Interviewer: What surface does the binder cover on this target, a DUF86 domain-containing protein from Campylobacterales?

Designer: A mostly helical face, where leucines, isoleucines and aromatic rings lie among lysines and an arginine. Our 76-residue minibinder lays its first helix along it, and its second helix reaches the basic residues. The structures and binding outcomes here are all computed predictions, not measurements.

Interviewer: The target sequence is: MFRFTKLQDTLGDKIFKLIVANYEQEVSSLPFIDILNKLEKTEYIFSAKEWMNLRKVRNNIAHQYDDEPEEMSQAINEIVSNKDVLLKIYDKVKQKYNEVF

The starting binder is: NNNYYKAIAKQFRDILIDAAGIILILQKPLFRKQVKYIIENGDGEDAEKKIKKLRKKYVKDVKEVKEEVLELLKDV

In silico complex, binder last:
Amino acid sequence: MFRFTKLQDTLGDKIFKLIVANYEQEVSSLPFIDILNKLEKTEYIFSAKEWMNLRKVRNNIAHQYDDEPEEMSQAINEIVSNKDVLLKIYDKVKQKYNEVF
Amino acid sequence: NNNYYKAIAKQFRDILIDAAGIILILQKPLFRKQVKYIIENGDGEDAEKKIKKLRKKYVKDVKEVKEEVLELLKDV
């Protein structure tokens, strides 16, 4: 599995939910968009919409990865094209995390 | 194998190890908060059962993160 998609899943499936769980009693009952909106309001991410757009990239990579060597090359190109966006988001999360925790 | 792509892969490996550290740090205060809630809102025997289950999940989750870090370290 690509480390790019692993980092995105680690952020969205674990870190985002763990952060919000320190603010809310019942995170497991919240729609994911509500988790993102809370993170935006508390300044852990710049934009919930930006994250959702990045999720589309992750889903495209997962489909390409399963098929053919040429689709592997396309997946790598999408990773390179989007790595700075993901790194920017991670840096923002970490900056706010370090201020609070 | 292109040196540029190897450098990107190494950068993400290091970030994934860093992210695992953040996960481990966040899990402990969440566990403590959940235990406190169970004690304040449960009776003794039911609360003990819930705390046992919660601790087992916490230990499993911490172990899984540590195993992922060890696997990432092998890829140097």

Take p.Ile22Leu with p.Tyr37Glu, both in the binder's first helix. Is that mutant stronger or weaker?

Designer: Neither; it is predicted to bind equivalently, so the start stays. Leu22 keeps isoleucine's contact with target Tyr97 and adds target Ile15, while Glu37 largely gives up tyrosine's contact with target Gln25.

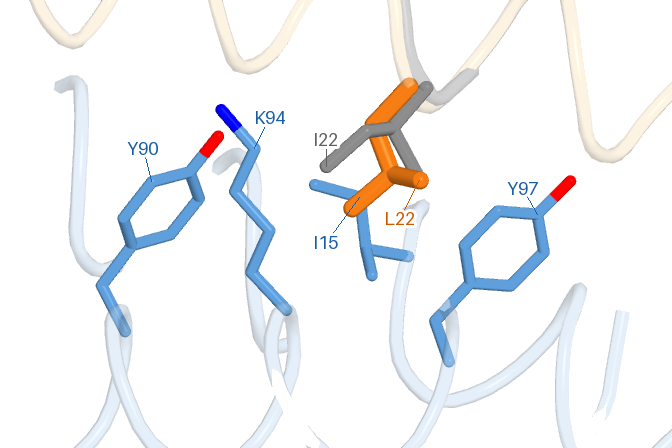
The p.Ile22Leu edit near target Ile15 and Tyr97, with the old side chain gray, the new one orange and target residues blue. Here and below, any dashes link polar atoms that lie close in one sampled model; only those that persist from model to model count as bonds in the text.

Interviewer: Would p.Asp18Glu with p.Leu26Met be preferred over the start?

Designer: No, neither is predicted to bind better. The longer Glu18 preserves the hydrogen bond to target Tyr90 and the salt bridge to target Lys94. Met26 stays against target Leu18 and Tyr97, trading Phe101 for Ile19. Both edits conserve the chemistry, which may explain the tie.

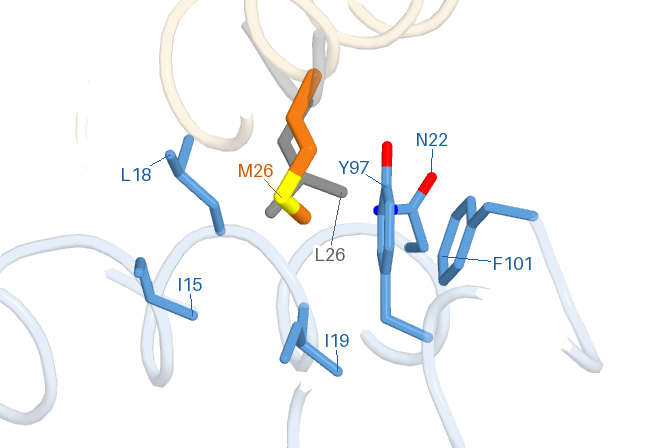
The p.Leu26Met edit among target Leu18, Ile19, Tyr97 and Phe101.

Interviewer: Would p.Tyr5Trp with p.Ile15Thr leave binding unaffected?

Designer: No, predicted binding drops. Near the binder's N-terminus, Trp5 keeps target Ile76 and Val80 and adds Met1. Thr15 keeps target Leu7 and Tyr90 and adds Leu87. Those contacts don't explain the decline, and neither edit can be singled out.

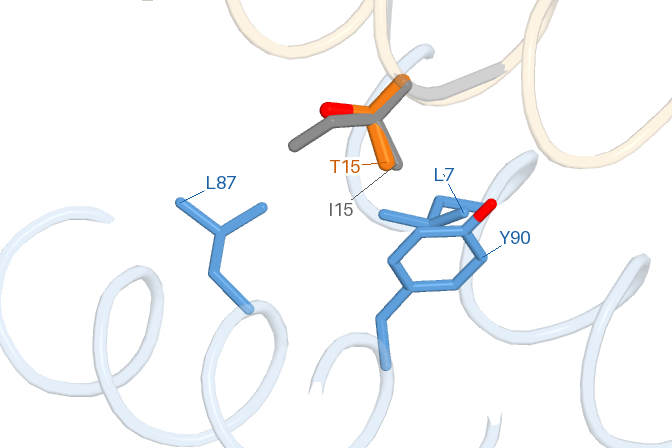
The p.Ile15Thr edit beside target Leu7, Leu87 and Tyr90.

Interviewer: Any benefit from p.Phe12Tyr with p.Asp75Glu?

Designer: None; the pair is a predicted liability. Binder Phe12 nestles among target Arg3, Phe4, Leu7, Lys83, Leu86 and Leu87. Tyrosine loses Leu86 and Leu87, perhaps because its hydroxyl suits that greasy pocket poorly. On the second helix, Glu75 retains the salt bridge to target Arg3.

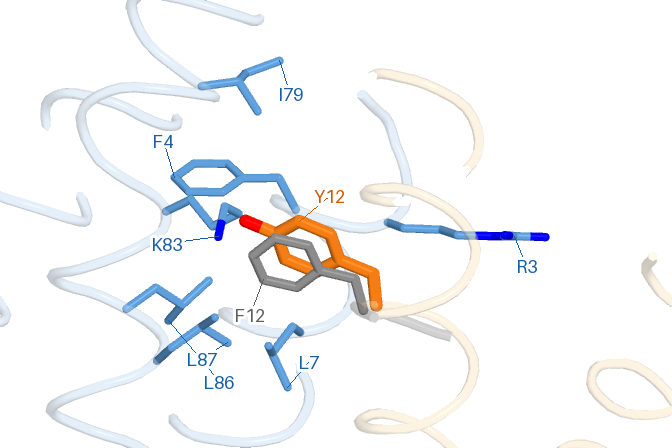
The p.Phe12Tyr edit among target Phe4, Leu7, Leu86 and Leu87.

Interviewer: Does p.Ala9Trp with p.Leu26Glu make a stronger or weaker binder?

Designer: A far weaker one in prediction, with no reliable bound pose, so the start still stands. Binder Ala9 has a backbone hydrogen bond to target Arg3, and binder Leu26 lies against target Leu18, Tyr97 and Phe101. Either bulk at the first site or charge on the hydrophobic patch could be responsible.

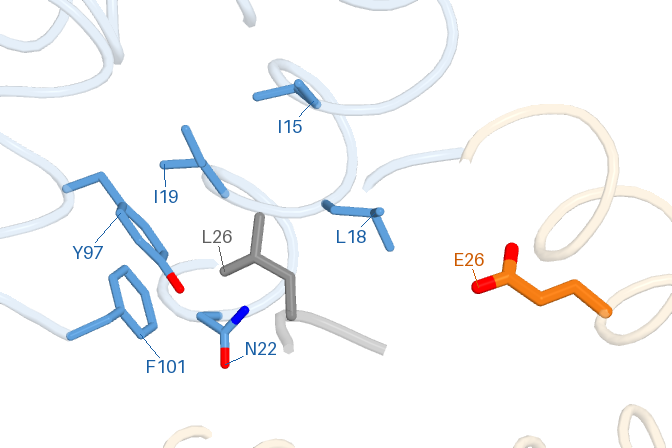
The p.Leu26Glu edit, laid onto the earlier design's pose, near target Leu18, Tyr97 and Phe101.

Interviewer: Would you prefer p.Ala9Leu with p.Ile23Val?

Designer: Yes, it is predicted to bind better and becomes the best design so far. Leu9 keeps the backbone hydrogen bond to target Arg3. The smaller Val23 holds target Lys14 and Ile15 but releases Leu18, and binder Tyr37 leaves target Gln25. The contacts offer no clear reason for the gain. Both edits carry forward.

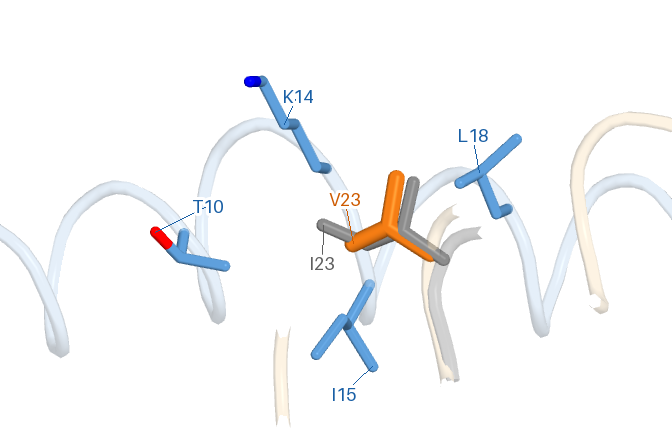
The p.Ile23Val edit near target Lys14, Ile15 and Leu18.

Interviewer: On that background, is binding indifferent to p.Ile25Trp with p.Lys33Asn?

Designer: No, it is expected to fall sharply. Trp25 packs and hydrogen-bonds with target Tyr97, which isoleucine only grazes. But the shorter Asn33 loses lysine's hydrogen bonds to the backbone of target Ala21 and Glu24, and just brushes Asn22. Lost reach or added bulk might be the cost.

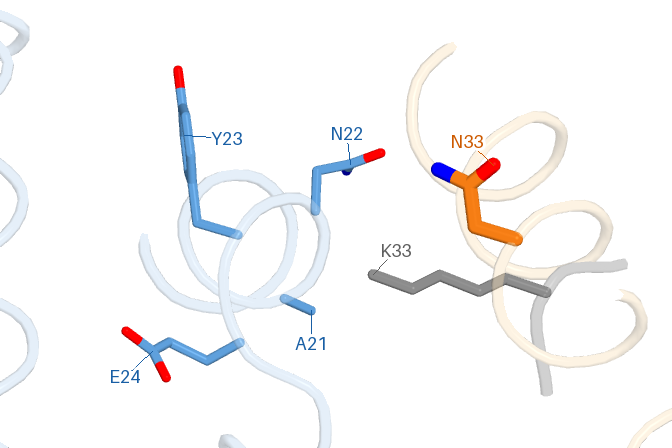
The p.Lys33Asn edit near target Ala21, Asn22 and Glu24.

Interviewer: Is anything gained from p.Leu30Phe with p.Glu68Met?

Designer: Nothing; it's a large predicted liability. Phe30 loses leucine's contact with target Ala21. On the second helix, uncharged Met68 cannot replace glutamate's salt bridges to target Lys6 and Lys14. Binder Lys33's hydrogen bonds and binder Asp75's salt bridge go too, suggesting a wider loosening.

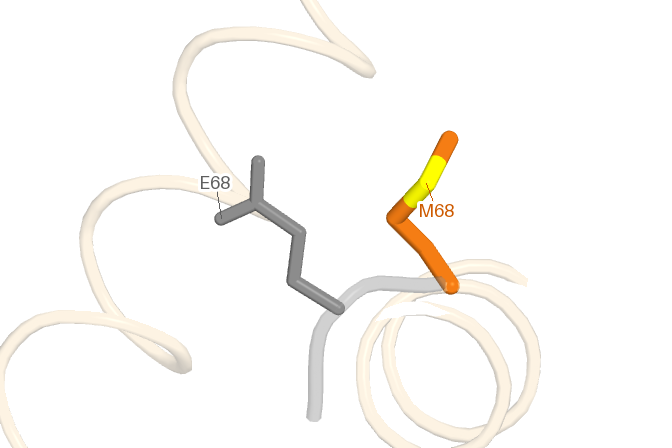
The p.Glu68Met edit, with the old binder laid onto the new pose and no target residue close enough to draw.

Interviewer: And p.Ile22Met with p.Gln27Phe: stronger or weaker than the best design so far?

Designer: Weaker, the prediction says. Met22 keeps target Ile15 and Tyr97 and also reaches Tyr90 and Lys94, while Phe27 rests on target Leu18 as glutamine does. The added contacts leave the loss unexplained.

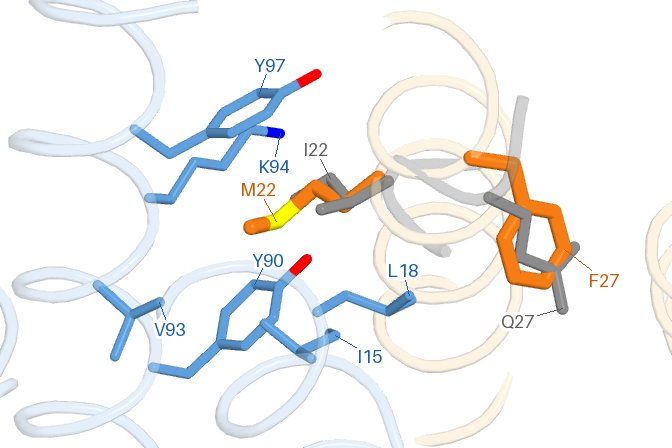
The p.Ile22Met and p.Gln27Phe edits near target Ile15, Leu18, Tyr90 and Tyr97.

Interviewer: Would p.Phe12Asp with p.Ile15Leu be preferred?

Designer: No, the best design so far is predicted to bind far better. The pose shifts. Asp12 forms a salt bridge with target Lys83 but abandons the pocket's leucines, and Leu15 moves from target Leu7 and Tyr90 to Lys83, Leu86 and Leu87. A charge probably fits that hydrophobic site badly.

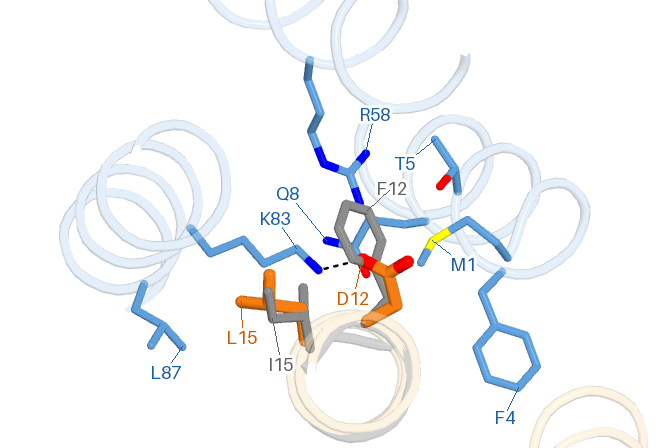
The p.Phe12Asp and p.Ile15Leu edits, with the old binder laid onto the new pose, near target Phe4, Lys83 and Leu87.

Interviewer: Would p.Gln11Ile with p.Leu72Ile leave binding as it is?

Designer: Yes, essentially unaffected in the model, so neither is kept. Ile11 settles against target Leu87, which glutamine only skims, while Ile72, on the second helix, loses a faint contact with target Arg3. Both positions seem peripheral.

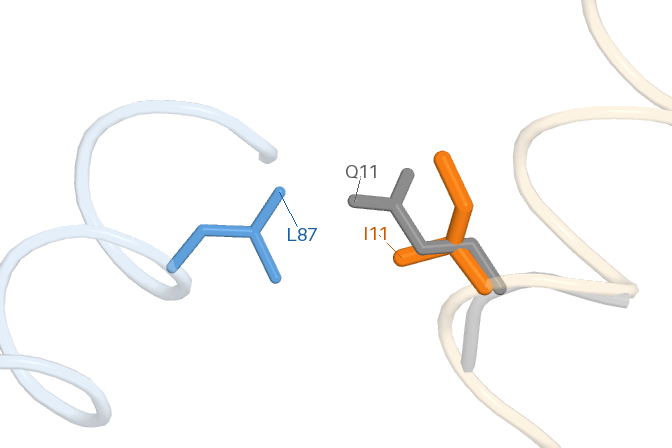
The p.Gln11Ile edit beside target Leu87.

Interviewer: Any benefit from p.Lys10Tyr with p.Phe12Ala?

Designer: None; predicted binding suffers badly. Tyr10 loses lysine's slight contact with target Arg3. Ala12 reaches only target Arg3 and Phe4, and binder Glu68 loses its bridge to target Lys6. A methyl group probably leaves too much of the pocket empty.

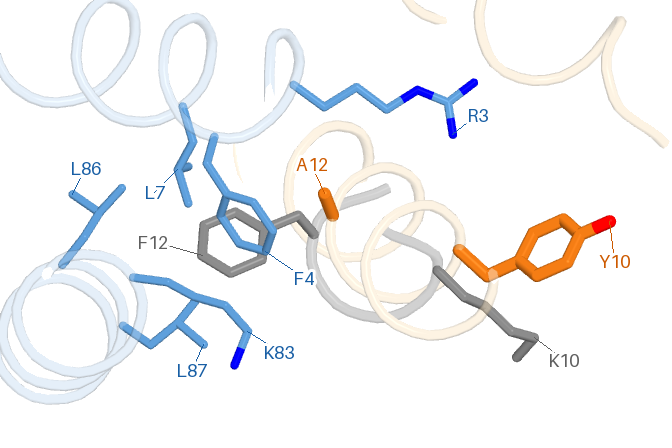
The p.Phe12Ala and p.Lys10Tyr edits near target Arg3, Phe4, Leu7 and Leu86.

Interviewer: Which describes p.Lys10Glu with p.Glu68Trp, stronger or weaker?

Designer: Much weaker, as modelled. Glu10, like lysine, hardly meets target Arg3. Trp68 forfeits the salt bridges to target Lys6 and Lys14, and binder Lys33 loses its hydrogen bonds. Both mutants lacking binder Glu68 fare badly, which suggests its charge matters, though each carries another edit.

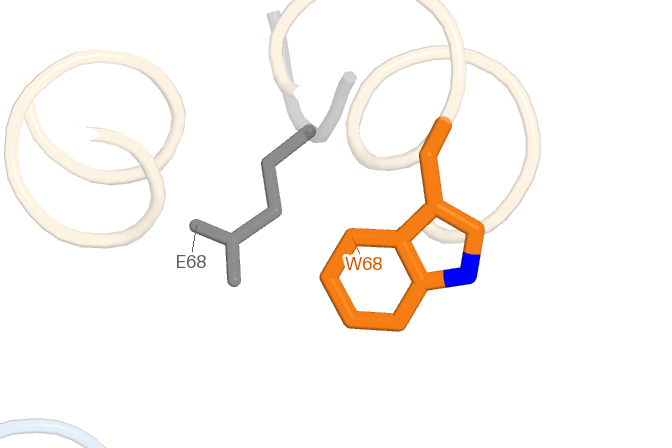
The p.Glu68Trp edit, with the old binder laid onto the new pose and no target residue near enough to show.

Interviewer: Is p.Lys10Arg with p.Phe12Leu preferable to the best design so far?

Designer: No, the two are expected to bind about equally, so nothing changes. Arg10 stays at the fringe of target Arg3. Leu12 contacts just target Arg3 and Phe4, as alanine does, so those contacts don't explain why it fares better. Its larger hydrophobic side chain may still shield the pocket.

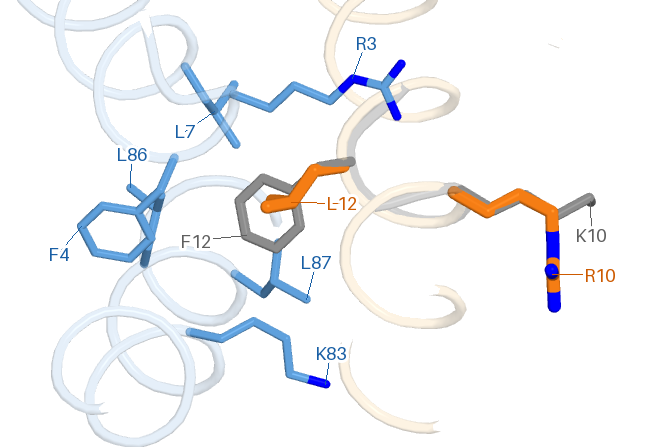
The p.Phe12Leu and p.Lys10Arg edits near target Arg3, Phe4 and Leu7.

Interviewer: Would p.Ile15Thr with p.Pro29Ser leave binding unchanged?

Designer: No, predicted binding rises, and this mutant is now the best design so far. Thr15 keeps target Leu7 and Tyr90. Proline scarcely reaches target Asn22, whereas Ser29 hydrogen-bonds to it and touches target Phe101. Removing proline may also relax the first helix. Binder Lys33 loses its bonds to target Ala21 and Glu24, so those look dispensable. Since Thr15 also appears in a weaker mutant, serine is the likelier contributor, but nothing isolates it. Both carry forward.

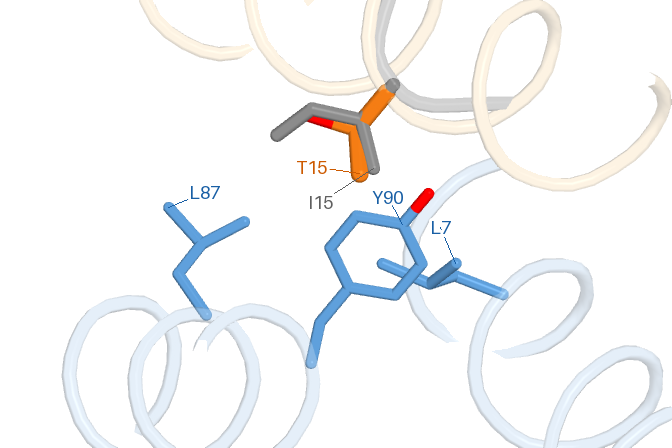
The p.Ile15Thr edit with target Leu7, Leu87 and Tyr90.

Interviewer: From there, does p.Phe12Ser with p.Ile25Ala bring any benefit?

Designer: None; it is computed to do great harm. Small, polar Ser12 retains only target Arg3 and Phe4, and Ala25 nearly loses isoleucine's contact with target Tyr97. Binder Tyr5, Ile8 and Gln11 lose contacts too, as though that end of the helix were less well anchored.

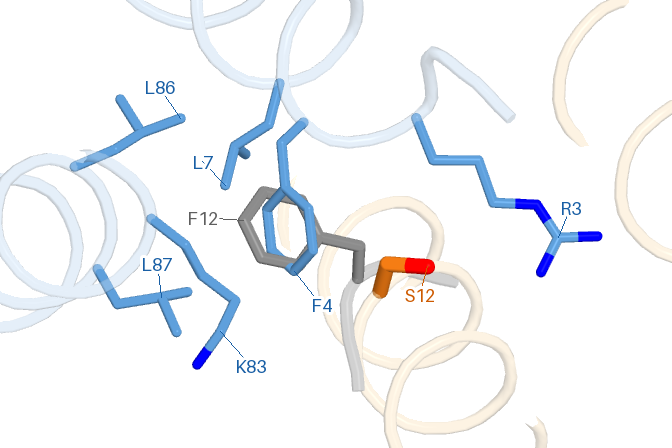
The p.Phe12Ser edit among target Arg3, Phe4, Leu7 and Leu87.

Interviewer: Is p.Leu9Val with p.Ala19Gly stronger or weaker?

Designer: Far weaker in prediction, so it is dropped. Val9 touches target Arg3 but loses the backbone hydrogen bond. Gly19 keeps its backbone bond to target Tyr90 but lacks alanine's methyl to pack against the ring. Both new residues favor helices less than those they replace, which may contribute.

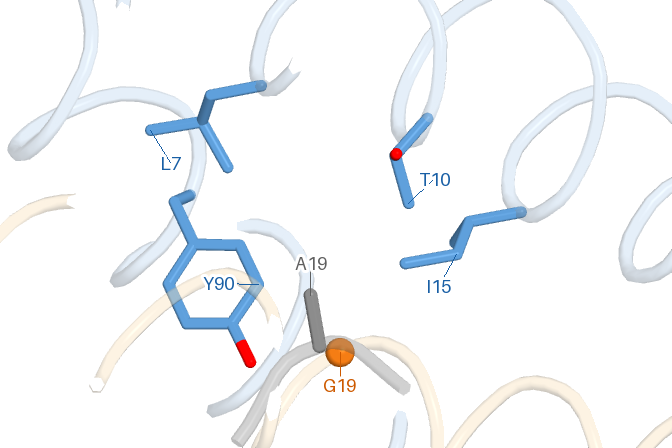
The p.Ala19Gly edit near target Leu7, Thr10, Ile15 and Tyr90.

Interviewer: Which design comes out best overall?

Designer: The one carrying p.Ala9Leu, p.Ile15Thr, p.Ile23Val and p.Pro29Ser. It is predicted to bind far better than the start, with a confidently modelled interface. Its sequence is: NNNYYKAILKQFRDTLIDAAGIVLILQKSLFRKQVKYIIENGDGEDAEKKIKKLRKKYVKDVKEVKEEVLELLKDV

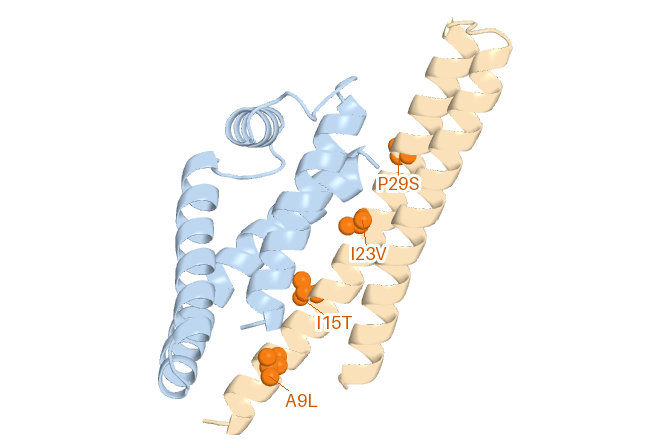
The final complex, with the target pale blue, the binder pale orange and side chains that differ from the start as orange spheres.

Interviewer: So what does this target want from a binder?

Designer: With the caution that every edit comes paired, the predictions favor a long helix presenting hydrophobic side chains. Binder position 12 suits phenylalanine, or leucine, at the pocket around target Phe4, Leu7 and Leu86. Position 26 suits leucine or methionine against target Leu18 and Tyr97. Between them, the favored design has binder Thr15 and Ala19 against target Tyr90, binder Ile22 on target Tyr97, and binder Val23 on target Lys14 and Ile15, with binder Leu9 farther back beside target Arg3.

Around that core, they favor an acid at binder position 18 for target Tyr90 and Lys94, serine at 29 for target Asn22, and glutamate at 68 for target Lys6 and Lys14. They disfavor mutants with small, polar or charged residues at binder position 12, a charge at 26, glycine at 19, or a hydrophobic replacement at 68. Extra contacts alone, especially from bulkier side chains, do not reliably improve predicted binding.